# Mutating a helical minibinder against ribosomal RNA large subunit methyltransferase H

A helical phenylalanine, with a methionine and a leucine beside it, marked the site on the target, ribosomal RNA large subunit methyltransferase H. Both helices of the starting 67-residue minibinder touched its ring. All structures here were computed, and every change in binding reflects how a structure prediction model rated the interface, not a measurement.

Target sequence: MNIKLIAIGKTDNKNLQTLIDDYTKRLSFYIKFDLEIIADIKNVKNLSETQQKEKEGELILSKITPTDQLILLDENGKTFSSVAFSDQLQKKMNSGIKTLVFVIGGPYGFSDDVYKKTFGKISLSQMTFSHQMVRLFFIEQLYRGFTILKNEPYHHQ

Starting binder: GRERRRAQLATAAHFRSMHRILAQILREDQERARREHGPTDAIDRQFREYMHALQMWAADWIREALQ

## 1. A53D

With A53D in the binder's second helix, predicted binding held steady. Alanine had rested against target F129, whereas aspartate met target M127 and hydrogen-bonded to the backbone of T128. The exchange appeared to be an even one, and the starting design was kept.

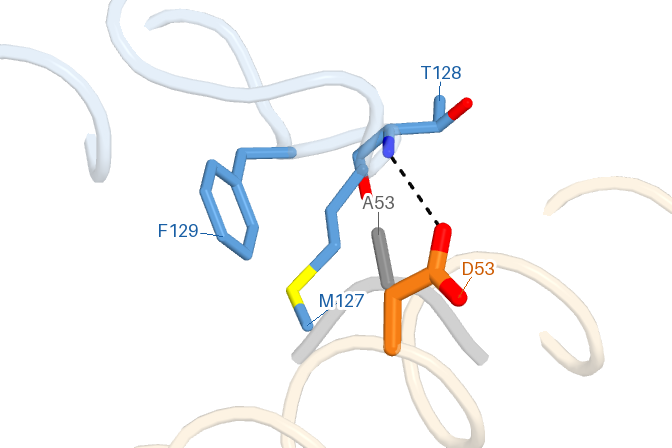
A53D beside target M127, T128 and F129, with the old side chain gray, the new one orange and target residues blue. Only one of the repeated predictions is pictured each time, with dashes for its possible hydrogen bonds; the description keeps to bonds found in a majority of the models.

## 2. I25V

Given I25V, the mutant was expected to surpass the best design so far in binding the target. The smaller side chain, on the first helix, kept target N13 and L16 but left N15, while binder T11 gained a hydrogen bond to the backbone of target Y154. Removing a methyl group may have let the helix settle more comfortably. I25V was carried forward.

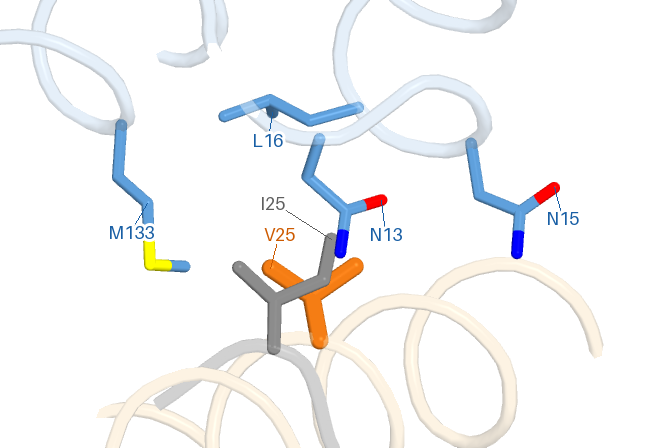
I25V with target N13, N15, L16 and M133.

## 3. W57F

W57F in the binder was expected to leave affinity intact. Phenylalanine preserved the second helix's contact with target F137 and added F129, although binder W61 lost target R144. A smaller aromatic ring seemed sufficient here, but it brought no advantage and W57 stayed.

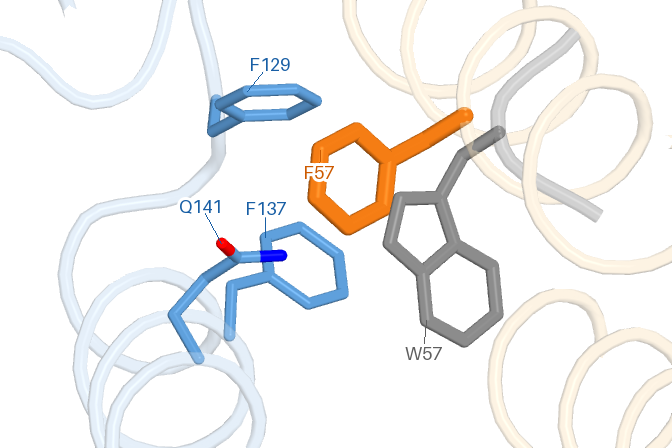
W57F with target F129, F137 and Q141.

## 4. M18L and A53E

The M18L/A53E mutant was predicted to bind worse. On the first helix, leucine kept methionine's contact with target Y23 and added L19. On the second, glutamate stayed against target F129 and hydrogen-bonded to T128. Binder T11, however, lost its hydrogen bond to target Y154. The local gains did not explain the decline, which could not be assigned to either mutation, and both were dropped.

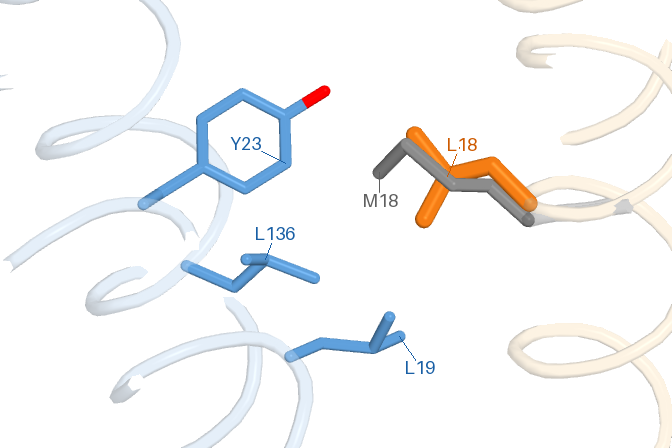
M18L with target L19, Y23 and L136.

## 5. M18E

Introducing M18E gave much looser predicted binding. Glutamate still lay against target Y23 and even hydrogen-bonded to it, but brought a negative charge close to target E140. Repulsion, along with the cost of taking a carboxylate out of water, probably outweighed the new bond. M18 was retained.

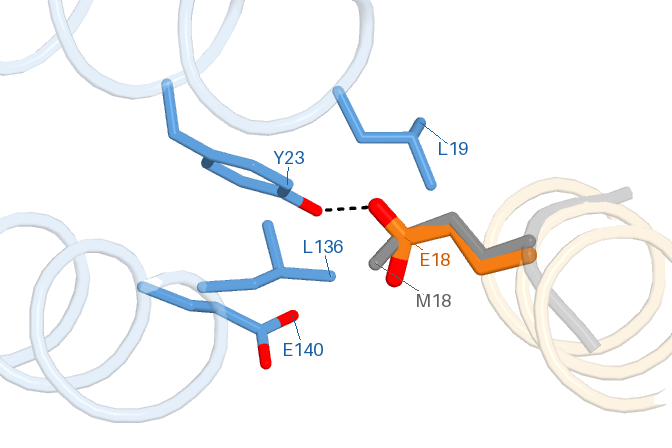
M18E with target L19, Y23, L136 and E140.

## 6. L22F and E28R

Given L22F and E28R, the mutant was expected to fall far short of the best design so far. On the binder's first helix, L22 had nestled among target L19, M133, L136 and F137, and E28 had hydrogen-bonded to target N13. The mutant could not be placed reliably, so its contacts were unknown. Crowding by the ring and loss of the hydrogen bond were both plausible causes. Neither mutation was kept.

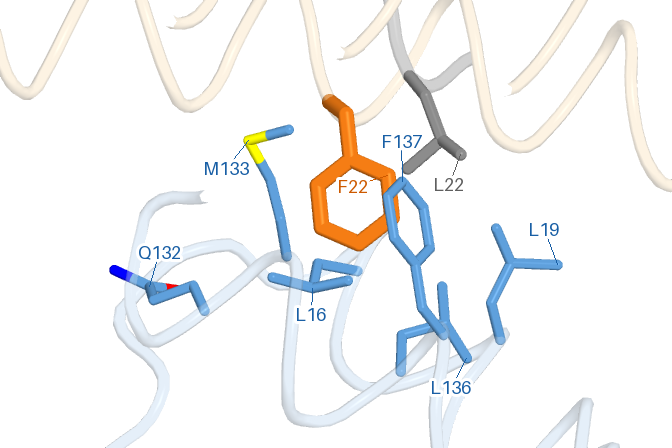
L22F with target L16, L19, Q132, M133, L136 and F137.

## 7. L26Y

L26Y in the binder was expected to lower affinity sharply. This first-helix leucine had made a nonpolar contact with target M133. Tyrosine may have been too bulky or too polar for that spot, though there was no trustworthy model of the complex to show it. L26 remained.

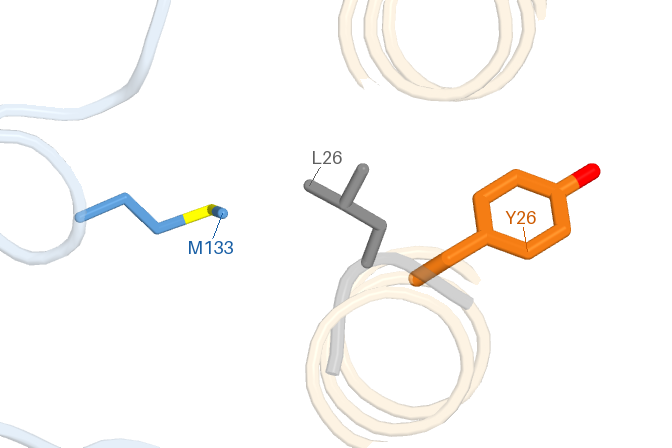
L26Y near target M133, with the mutant laid onto the earlier design's pose.

## 8. H14R

The H14R mutant was predicted to bind about as well as the best design so far. Histidine, on the first helix, had hydrogen-bonded to target Y23 and touched H156. Arginine bonded to and leaned on Y23 and formed a salt bridge with target D22, but also approached the positive target R26. Binder T11 lost its hydrogen bond to target Y154. Gains and costs apparently cancelled, and H14 stayed.

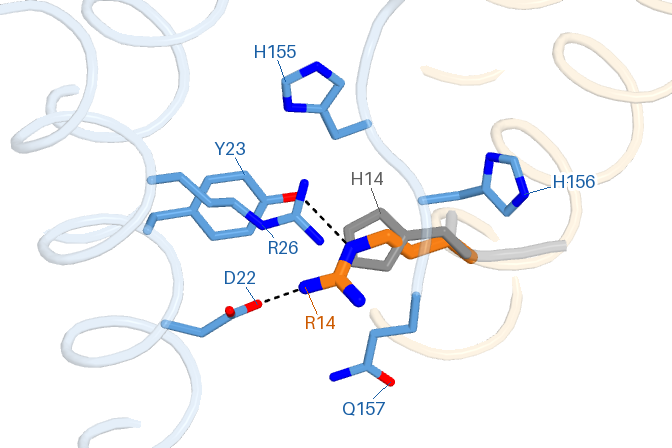
H14R with target D22, Y23, R26 and H156.

## 9. L22Y

With L22Y, modelled binding became far looser. Tyrosine kept target M133, L136 and F137 but traded L19 for L16. Binder D29 gained a hydrogen bond to target S130, while binder T11 lost target Y154 altogether. A large ring with a polar tip probably fitted this hydrophobic patch poorly and shifted the helix. The mutation was discarded.

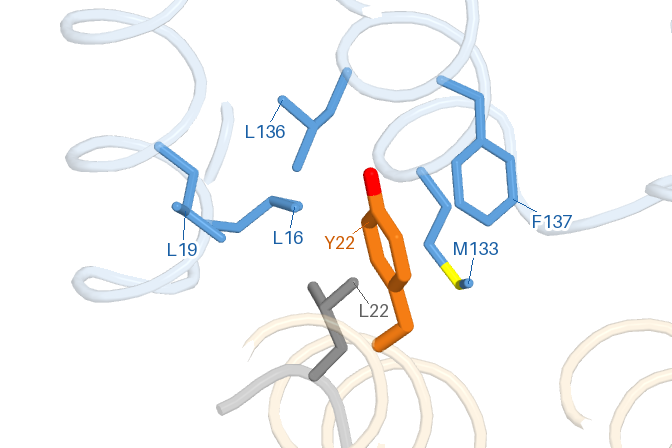
L22Y with target L16, L19, M133, L136 and F137.

## 10. W61R

Given W61R, the mutant was expected to bind more tightly than the best design so far. Tryptophan, on the second helix, had lain against target R144. Arginine kept that contact and added a salt bridge to target E140 and a hydrogen bond to Q141. These polar partners likely more than repaid the cost of sitting near the like charge of R144. W61R joined I25V.

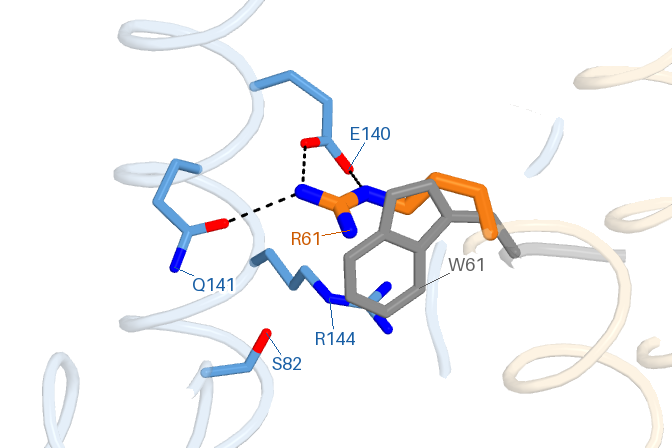
W61R with target S82, E140, Q141 and R144.

## 11. F15I and L22V

Together, F15I and L22V in the first helix were expected to lower affinity. Binder F15 had rested on target Y154, but isoleucine found no lasting partner. Valine lost target F137 and only grazed L19, M133 and L136. Both smaller side chains seemed to lack reach, although their effects could not be separated. Neither was adopted.

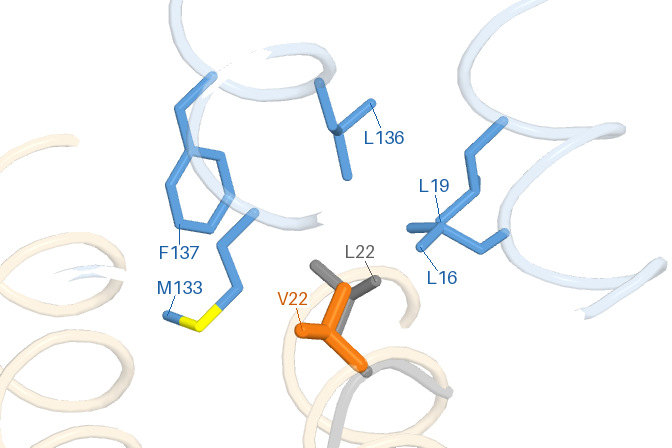
L22V with target L16, L19, M133, L136 and F137.

## 12. L22E

The L22E mutant was predicted to bind far worse. Glutamate remained against target M133, L136 and F137 but lost L19. These nonpolar neighbours offered a carboxylate no partner, so burying the charge was the likely penalty. L22 was kept.

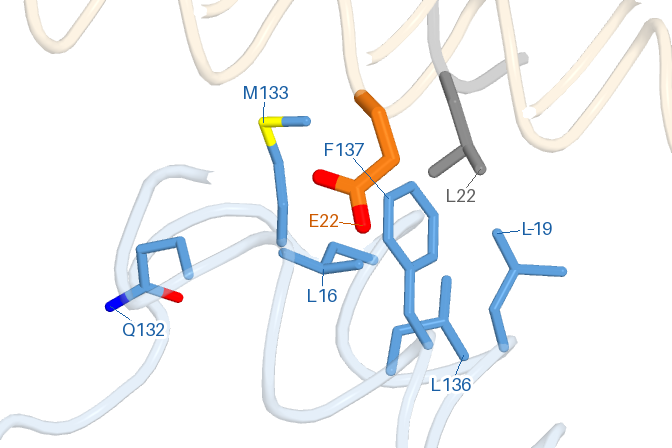
L22E with target L16, L19, Q132, M133, L136 and F137.

## 13. M18F

Introducing M18F loosened predicted binding. Phenylalanine touched target Y23 and L136, just as methionine did in the best design so far, so the local contacts did not explain the result. Elsewhere, binder R32 lost a salt bridge to target D12, and binder V25 and Y50 lost target M133 and S130, respectively, which suggested a shift in seating. M18 stayed.

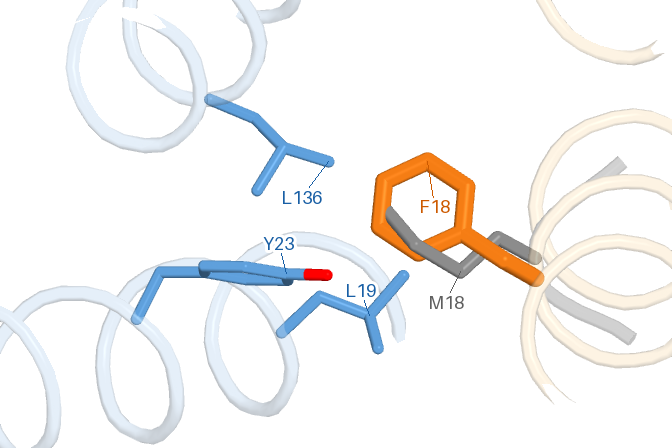
M18F with target L19, Y23 and L136.

## 14. M18Y

Given M18Y, the mutant was expected to roughly equal the best design so far. Tyrosine kept target Y23, exchanged L136 for L19 and hydrogen-bonded to D22. That bond, unavailable to phenylalanine, may have offset the cost of accommodating a ring. The mutation was not carried forward.

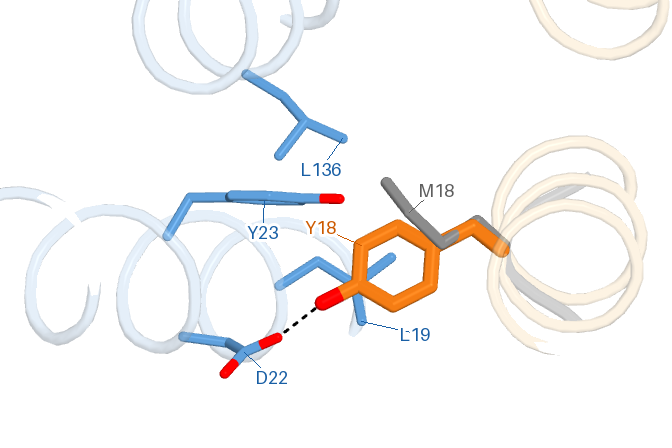
M18Y with target L19, D22, Y23 and L136.

## 15. A53G and E64M

A53G and E64M in the second helix were expected to raise affinity. Alanine had sat against target M127 and F129, whereas glycine only brushed that loop. Methionine gave up glutamate's salt bridge to target R144 and made just glancing contact with R144, H155 and H156. These sparser contacts did not account for the gain, and neither mutation could be credited alone. Both were kept.

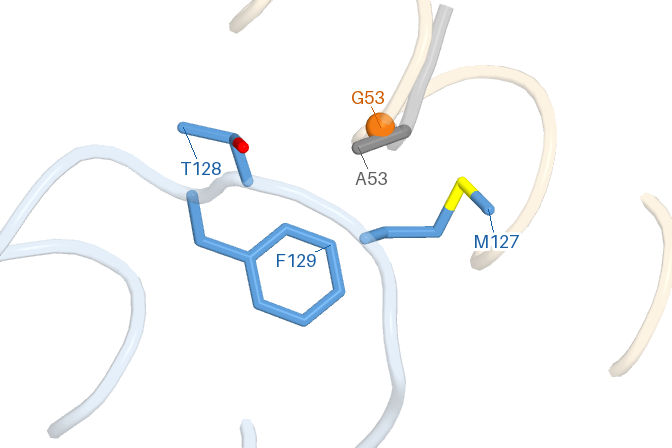
A53G with target M127, T128 and F129.

## 16. L26Y

On this updated background, the L26Y mutant was predicted to bind far worse. Leucine had still been touching target M133, and the tyrosine version again could not be positioned with confidence. The repeat suggested a poor fit at this position on either background, and L26 was retained.

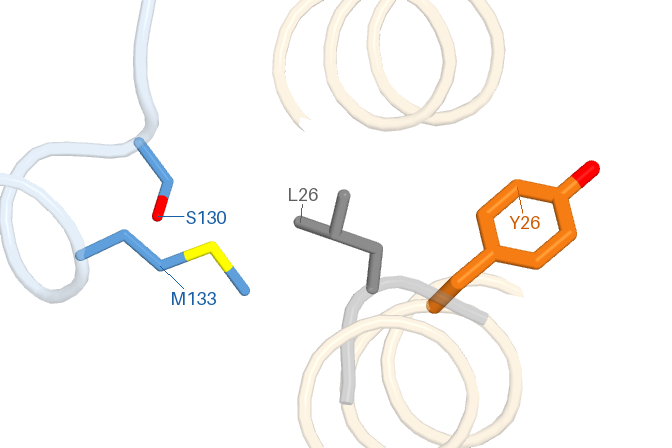
L26Y near target S130 and M133, with the mutant laid onto the earlier design's pose.

## The final design

The best design overall came from mutant 15 and carried I25V, A53G, W61R and E64M. It was predicted to bind far better than the starting binder, with a confidently modelled interface.

Final binder: GRERRRAQLATAAHFRSMHRILAQVLREDQERARREHGPTDAIDRQFREYMHGLQMWAADRIRMALQ

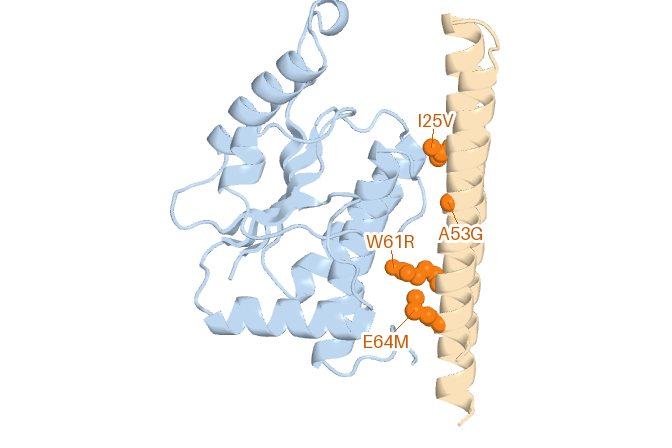
The whole final complex, with the target pale blue, the binder pale orange and side chains that differ from the start as orange spheres.

## What the predictions favored

The predictions favored a closely fitted aliphatic core on the binder's first helix: L22 among target L19, M133, L136 and F137, L26 against target M133, and valine over isoleucine at position 25. Binder position 18 suited methionine or tyrosine beside target Y23. Around this core, binder F15 met target Y154, histidine or arginine at 14 hydrogen-bonded to target Y23, and binder E28 and R32 paired with target N13 and D12.

On the second helix, binder Y50 lay along target T128 to S130, and either tryptophan or phenylalanine at 57 covered target F137. Arginine was preferred at binder position 61, facing target E140 and Q141. Binder G53 and M64 were favored as a pair, for reasons that remained unclear.

The predictions argued most strongly against glutamate at binder positions 18 and 22 and tyrosine at 22 and 26, and less strongly against phenylalanine at 18. Every mutant that replaced L22, alone or alongside another mutation, was predicted to bind worse, which made leucine the side chain to keep at the centre of this site.